# Designing a minibinder against ExbD

How can a small protein cover a surface where greasy and charged side chains lie side by side? This site on the biopolymer transporter ExbD from Bacteroidota combines aromatic and aliphatic groups with lysines and acids, spread over helix, strand and loop.

Target sequence: MTILLGKNEQAAYYMGEMEKAMLQVCNLSELEKRVAESKLAVARAHANRPEKFMIVIIKPTKAATYKDFIDVIDEMKIADVKSYAIDDENISAKESAFMSAKGL

Starting binder, 68 residues: SAEIHHAALYFLVDAYNTLDDLARNRSGDFDATVDYYKEEAKKFPPELAAELIELIESIARRPLRRHQ

This is the structural model for those sequences.
Amino acid sequence: MTILLGKNEQAAYYMGEMEKAMLQVCNLSELEKRVAESKLAVARAHANRPEKFMIVIIKPTKAATYKDFIDVIDEMKIADVKSYAIDDENISAKESAFMSAKGL
Amino acid sequence: SAEIHHAALYFLVDAYNTLDDLARNRSGDFDATVDYYKEEAKKFPPELAAELIELIESIARRPLRRHQ
């Protein structure tokens, strides 16, 4: 799962590889539910491989506040996400274009 | 700058994870570690440093939840 942090407490997210992704928008208040749903979907897809778990990549844009960033890290702990990474340096053209088009 | 933004993000993650771990283990170093990160925050430009110090205080006040 990849989460792009934008302005006004909004995020974009998608599952799987960016090239095939269907990006969606939510408020940070909704993100906990979306993370939990995605975690369950990954667990079901790997039911016979329990060592495989969801990896979350968090991409804070420069429009995001540091407070919103910390709130997302807090949500990773609440949702018991085992592995997450911060990637503020590799926001793709497709990701940037989506964020711009949605006013994020 | 992009370098300062990157450094601030990683600084906050480090502070969050360290304080969360100390709170879970009920270490006697929690308050000292909060003070350490507040002092380290002063290495950033003054306006950003003030924001980071407030965020460190906010992290310290959060109910650091257990995962059940």
């Amino acid at each position: 799962m990849t989460i792009l942090l934008g302005k006004n407490e909004q995020a974009a997210y998608y599952m799987g590889e960016m090239e095939k992704a269907m990006l969606q928008v939510c408020n940070l208040s909704e993100l906990e539910k979306r993370v939990a749903e995605s975690k369950l979907a990954v667990a079901r897809a790997h039911a016979n491989r329990p060592e495989k778990f969801m990896i979350v990549i968090i991409k804070p844009t420069k429009a995001a506040t540091y407070k919103d960033f910390i709130d997302v890290i807090d949500e990773m702990k609440i949702a018991d996400v085992k592995s997450y990474a911060i990637d503020d340096e590799n926001i793709s053209a497709k990701e940037s274009a989506f964020m711009s088009a949605k006013g994020l | 700058s992009a370098e300062i933004h990157h450094a601030a993000l990683y600084f906050l993650v480090d502070a969050y994870n360290t304080l969360d771990d100390l709170a879970r283990n009920r270490s006697g170093d929690f308050d000292a570690t909060v003070d350490y990160y507040k002092e380290e925050a002063k290495k950033f430009p003054p306006e950003l440093a003030a924001e980071l110090i407030e965020l460190i205080e906010s992290i310290a006040r959060r109910p650091l939840r257990r995962h059940q």

The binder's first helix supplies most of the initial contacts, assisted by its third helix and the following loop. Each round mutates the template, meaning the best binder so far, and is compared with it. Every structure and binding effect here is a computer prediction, not a measurement.

## Round 1

Q: What does Glu51→Trp do in the binder's third helix?

A: It ranks far worse. The glutamate only grazes target Tyr66, and tryptophan finds no lasting contact. Binder His5 gains a hydrogen bond to that tyrosine but leaves target Lys62. Added bulk or lost negative charge may be responsible, though the contacts hardly explain so large a drop.

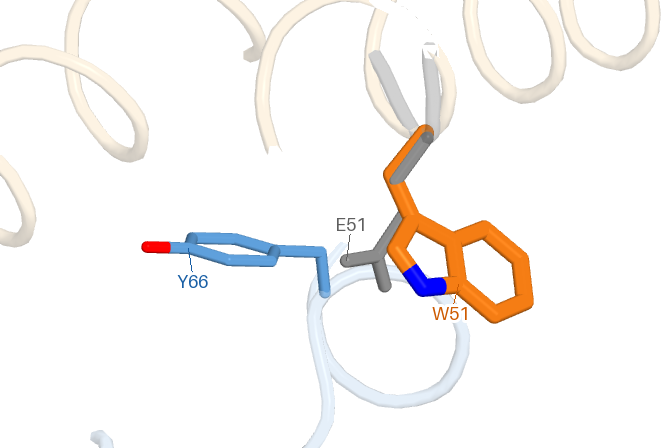
Glu51→Trp near target Tyr66, with the old side chain gray, the new one orange and target residues blue. The close-ups each come from a single predicted structure, whose polar contacts are dashed; the text goes by what most predictions agree on, which may be fewer bonds.

## Round 2

Q: How does the binder fare with Tyr10→Met in the first helix and Arg65→His in the loop?

A: The pair is predicted to boost binding and becomes the template. Methionine still rests against target Ile86, but lacks tyrosine's hydrogen bond to that residue's backbone. Neither side chain at binder position 65 holds a steady contact. The hydrogen bond appears dispensable, but neither mutation can be credited alone.

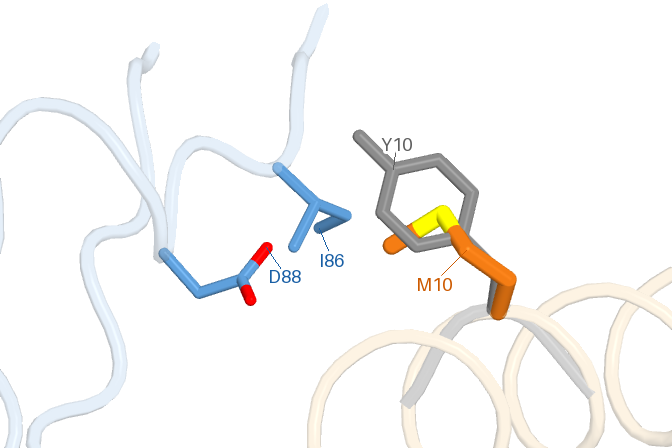
Tyr10→Met beside target Ile86 and Asp88.

## Round 3

Q: What follows from His6→Arg with Asn17→Thr, both in the first helix?

A: The variant is inferior by the score. Arginine replaces histidine's hydrogen bond to target Asp88 with salt bridges to target Asp88 and Glu89. Threonine loses asparagine's hydrogen bonds to target Lys77 and Tyr84, merely brushing the latter. That loss may outweigh the new charge pairs, which often yield little when exposed to water.

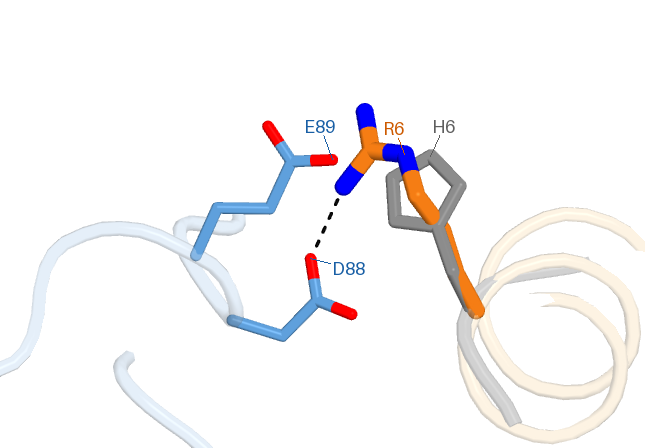
His6→Arg beside target Asp88 and Glu89.

## Round 4

Q: What is the effect of His5→Arg, early in the first helix?

A: The mutation is predicted to be tolerated, and the template stays. Arginine keeps histidine's contacts with target Lys62 and Tyr66 and adds hydrogen bonds to the backbone of target Pro60 and Thr61. Restraining a flexible side chain may cost about as much as those bonds return.

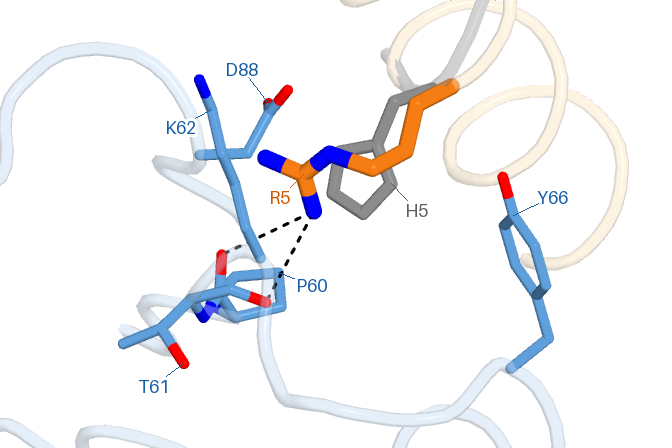
His5→Arg among target Pro60, Thr61, Lys62, Tyr66 and Asp88.

## Round 5

Q: What happens with Ala8→Leu and Leu12→Trp, one helical turn apart?

A: Together they are predicted to destabilize the complex severely. In the template, both positions touch target Tyr66, and binder Leu12 also meets target Ile70. The variant has no reliable placement on the target, so its contacts are unknown. Two larger side chains plausibly overcrowd this patch.

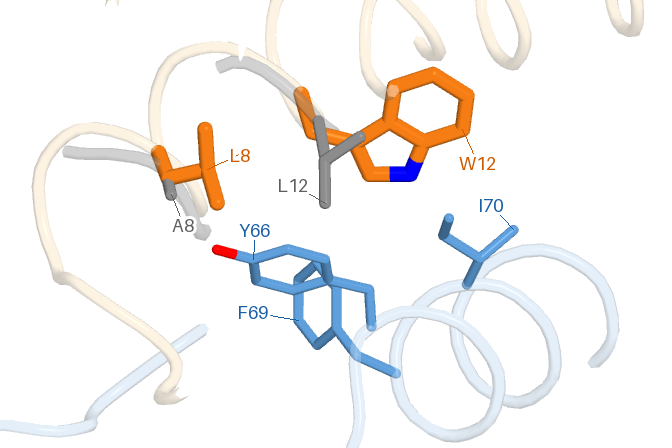
Ala8→Leu and Leu12→Trp near target Tyr66, Phe69 and Ile70.

## Round 6

Q: How do Leu12→Arg and Tyr16→Asp affect the first helix's fit?

A: This design ranks far worse, and its position on the target is uncertain. Leucine's nonpolar contacts are replaced by a charged side chain. Also gone is the tyrosine that lies against target Ile73, Asp74 and Lys77 and hydrogen-bonds to Asp74. Charge on the greasy patch, or repulsion from that target aspartate, could be to blame.

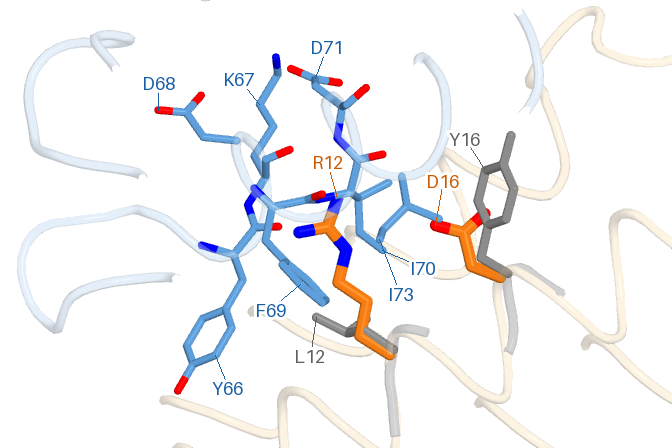
Leu12→Arg and Tyr16→Asp, overlaid on the earlier design's pose, near target Tyr66, Phe69, Ile70 and Ile73.

## Round 7

Q: What does Leu48→Arg do in the third helix?

A: The mutation is predicted to diminish binding. Arginine touches target Tyr66 as leucine does, and binder His5 gains a hydrogen bond to it. No lost contact explains the result, but a compact nonpolar side chain may fit beside the ring better than a long charged one.

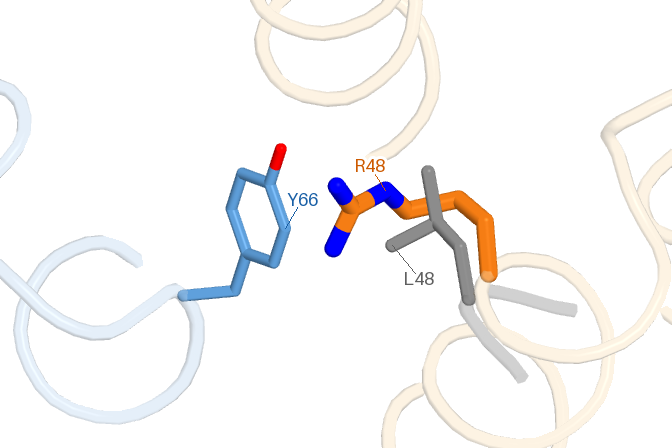
Leu48→Arg beside target Tyr66.

## Round 8

Q: Where does Glu51→Lys rank?

A: It ranks worse than the template. Lysine gives up glutamate's faint contact with target Tyr66. Binder Val13 gains target Ile86, while binder His5 again hydrogen-bonds to the tyrosine and leaves target Lys62. Both replacements at position 51 remove an acid, hinting that its charge helps near a lysine-bearing surface.

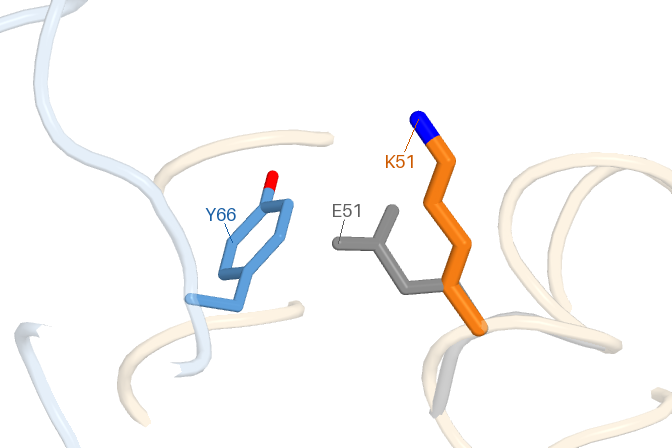
Glu51→Lys near target Tyr66.

## Round 9

Q: What comes of Leu9→Met with Met10→Arg in the first helix?

A: The combination is predicted to be damaging. Methionine at binder position 9 retains leucine's contacts with target Pro60, Tyr66, Phe69 and Asp88. Arginine, however, loses hold of target Ile86, and binder His5 slips off target Lys62. Uncovering the isoleucine is a plausible cost, though the mutations are not tested separately.

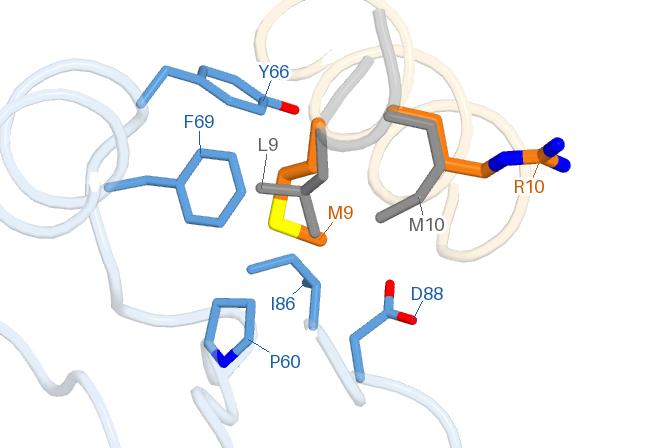
Leu9→Met and Met10→Arg near target Pro60, Tyr66, Phe69, Ile86 and Asp88.

## Round 10

Q: How do Ala2→Val in the first helix and Arg62→Lys in the loop perform?

A: By the score, they are inferior. Binder position 2 only skims target Lys62 either way. Binder Arg62 forms salt bridges with target Asp71 and Asp74, whereas lysine scarcely reaches Asp71. Arginine's broad guanidinium group probably spans two acids more readily than a single amine can.

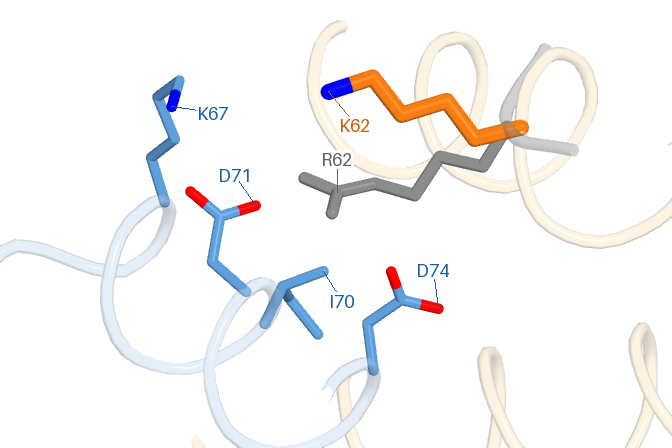
Arg62→Lys near target Lys67, Ile70, Asp71 and Asp74.

## Round 11

Q: What does Ile59→Trp bring to the third helix?

A: A less stable complex is predicted. Both side chains contact target Ile70, and the variant adds contacts elsewhere with target Ile86 and Lys77. But binder Arg62 loses both salt bridges, and binder Asn17 loses its hydrogen bond to target Tyr84. The bulky ring may push these polar partners out of alignment.

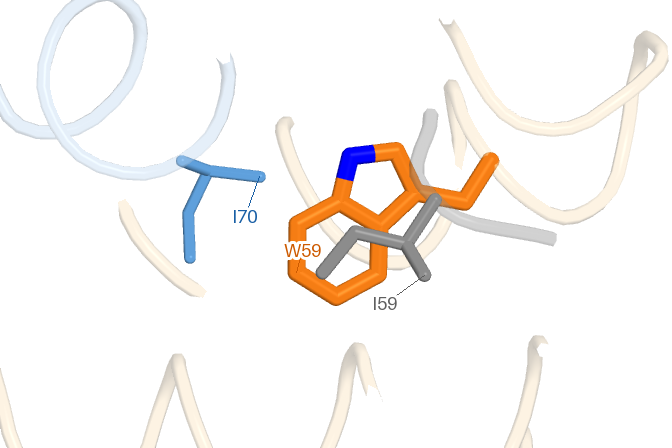
Ile59→Trp beside target Ile70.

## Round 12

Q: What is the result of Leu9→Arg with Tyr16→Val?

A: Predicted binding diminishes sharply. Arginine forms a salt bridge with target Asp88, but brings charge against target Pro60, Tyr66 and Phe69. Valine touches only target Ile70, abandoning tyrosine's contacts with target Ile73, Asp74 and Lys77. Binder Asp20 also ends up near the like-charged target Asp74. Either mutation could account for the decline.

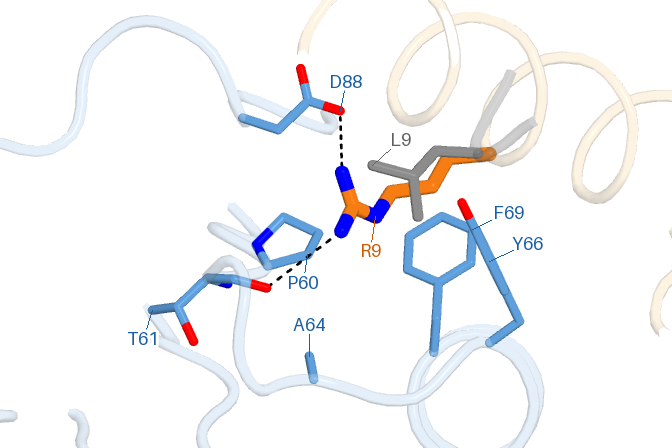
Leu9→Arg among target Pro60, Tyr66, Phe69 and Asp88.

## Round 13

Q: How does Leu48→Trp compare with the template?

A: It ranks worse. Tryptophan loses leucine's contact with target Tyr66. Binder Ile4 picks up target Lys62, Ala64 and Thr65, but binder His5 loses its packing and binder Leu12 leaves target Ile70. Taken with the arginine result, this suggests that position 48 suits a medium-sized aliphatic group.

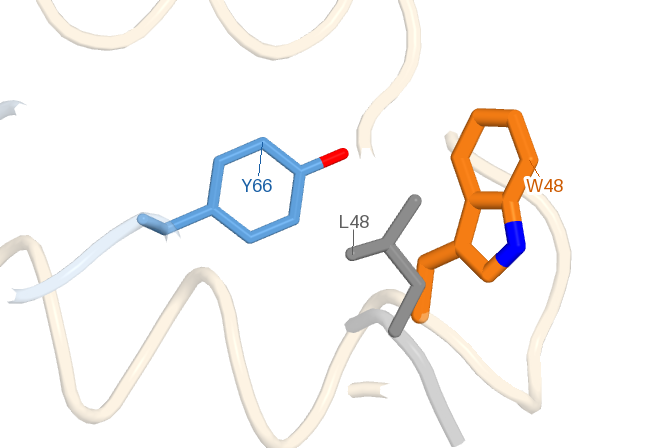
Leu48→Trp near target Tyr66.

## Round 14

Q: What do Ala8→Val in the first helix and Arg61→Glu in the third do?

A: The ranking is essentially unchanged, so neither is kept. Valine contacts target Tyr66 as alanine does, and binder position 61 has no steady partner with either charge. Binder Arg62 gains target Ile70, while binder Val13 loses target Ile73. There appears to be room for a little extra bulk at position 8.

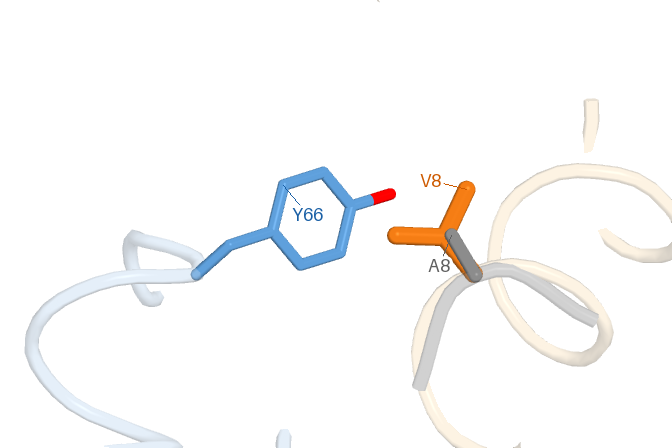
Ala8→Val beside target Tyr66.

## Round 15

Q: What does Ala8→Leu do on its own?

A: It is predicted to diminish binding. Leucine touches target Tyr66 and binder Arg62 gains target Ile70, but binder Leu48 loses the tyrosine. Longer than valine, leucine may crowd out its neighbor. The drop is smaller than in round 5, suggesting that Leu12→Trp adds harm there.

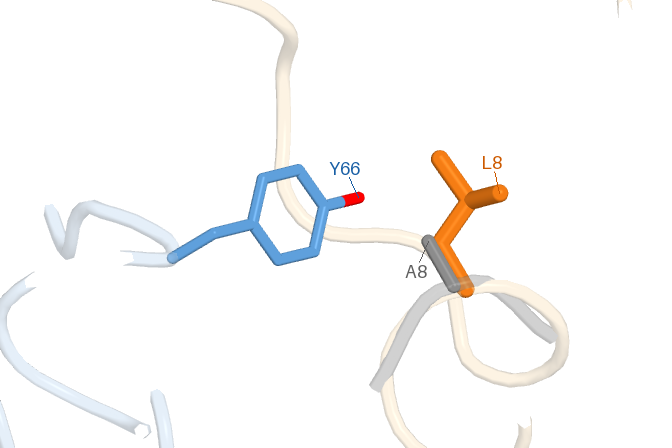
Ala8→Leu beside target Tyr66.

## Round 16

Q: How does Leu55→Val in the third helix fare?

A: It ranks level with the template and is not adopted. Valine keeps leucine's contacts with target Tyr66 and Lys67 and adds Ile70, while binder Glu51 and Leu52 settle against the tyrosine. Losses may offset this: binder Val13 leaves target Ile73, and binder Asn17 no longer hydrogen-bonds to target Tyr84.

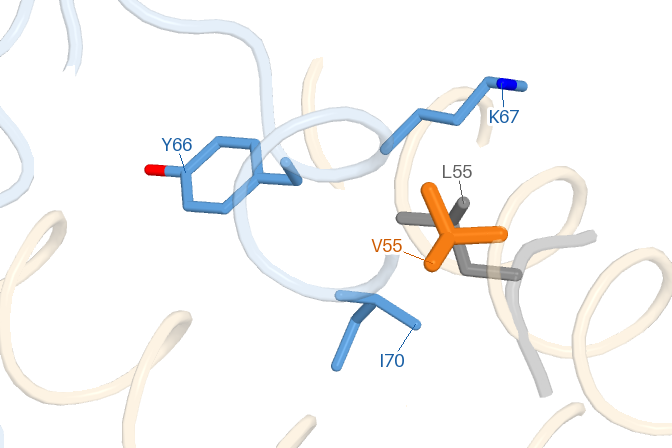
Leu55→Val near target Tyr66, Lys67 and Ile70.

## Round 17

Q: What happens with Val13→Asn, midway along the first helix?

A: The mutation is predicted to stabilize the complex and enters the template. Asparagine retains valine's contacts with target Phe69 and Ile73, reaches target Ile86 and hydrogen-bonds to target Tyr84. A small polar group probably suits this greasy spot because it finds a bonding partner without sacrificing packing.

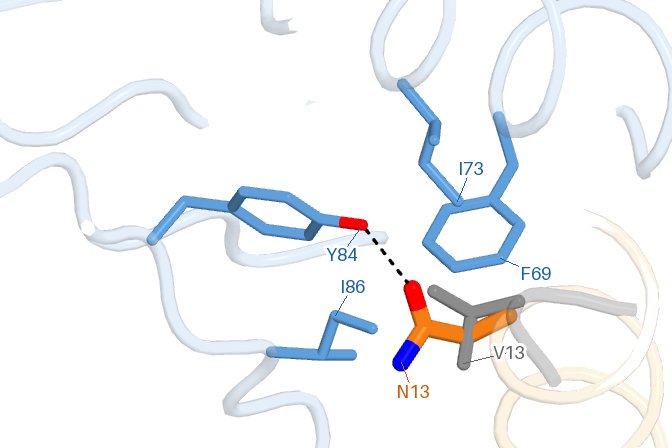
Val13→Asn among target Phe69, Ile73, Tyr84 and Ile86.

## Round 18

Q: What is the effect of His65→Met in the loop?

A: The prediction is neutral, and histidine stays. In the current template it touches target Lys77 and Ile78, whereas methionine has no stable contact. Binder Asp20 gains a salt bridge to that lysine and binder Leu64 meets the isoleucine, perhaps compensating.

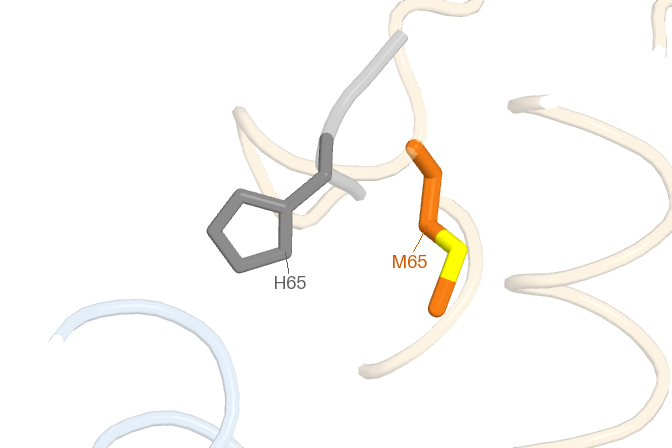
His65→Met, with the old binder overlaid on the new pose and no target residue close enough to draw.

## Round 19

Q: What does Arg66→Leu do in the same loop?

A: The variant is superior by the score and becomes the template. Neither side chain contacts the target steadily, but binder Arg62 now also packs against target Asp74, and binder His67 meets target Lys77. The benefit may be indirect, arising from a shift in the loop or less positive charge.

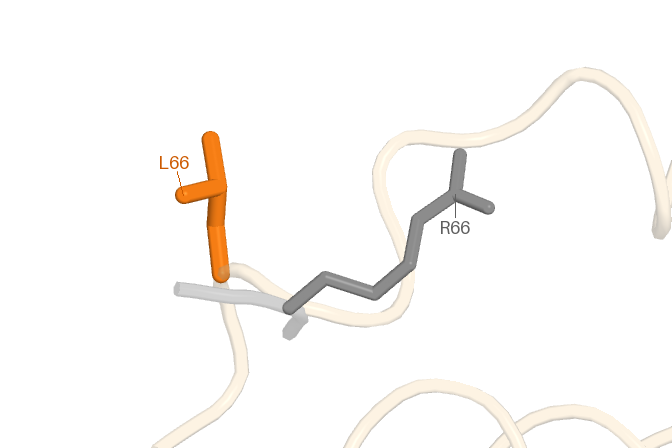
Arg66→Leu, with no target residue close enough to draw.

## What the predictions favor

The best design comes from round 19 and carries Tyr10→Met, Val13→Asn, Arg65→His and Arg66→Leu. It ranks far better than the start, and its interface is modelled with confidence.

Final binder: SAEIHHAALMFLNDAYNTLDDLARNRSGDFDATVDYYKEEAKKFPPELAAELIELIESIARRPLHLHQ

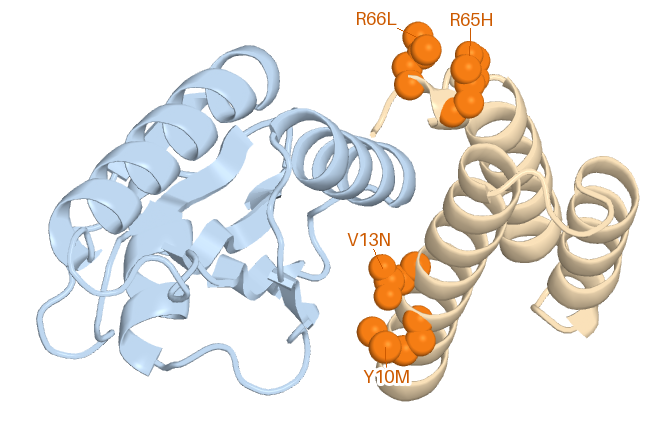
The final complex, with the target pale blue, the binder pale orange and side chains that differ from the start as orange spheres.

The predictions favor closely fitting nonpolar side chains over target Tyr66, Phe69 and Ile70: leucines at binder positions 9, 12 and 48, isoleucine at 59, a small residue at 8, and leucine or valine at 55. Binder Met10 covers target Ile86.

Around this core, they favor well-placed polar groups. Binder Asn13 and Asn17 hydrogen-bond to target Tyr84, binder Tyr16 lies along the target helix and bonds to its Asp74, and binder Arg62 bridges target Asp71 and Asp74. Binder His5 and His6 cover the target's loops, while Glu51 and Leu66 are preferred despite little direct contact. Support for positions tested only in pairs is less certain.

The predictions argue against tryptophan around target Tyr66 and Ile70, new charges on the nonpolar patch, and extra salt bridges obtained at the expense of existing packing or hydrogen bonds.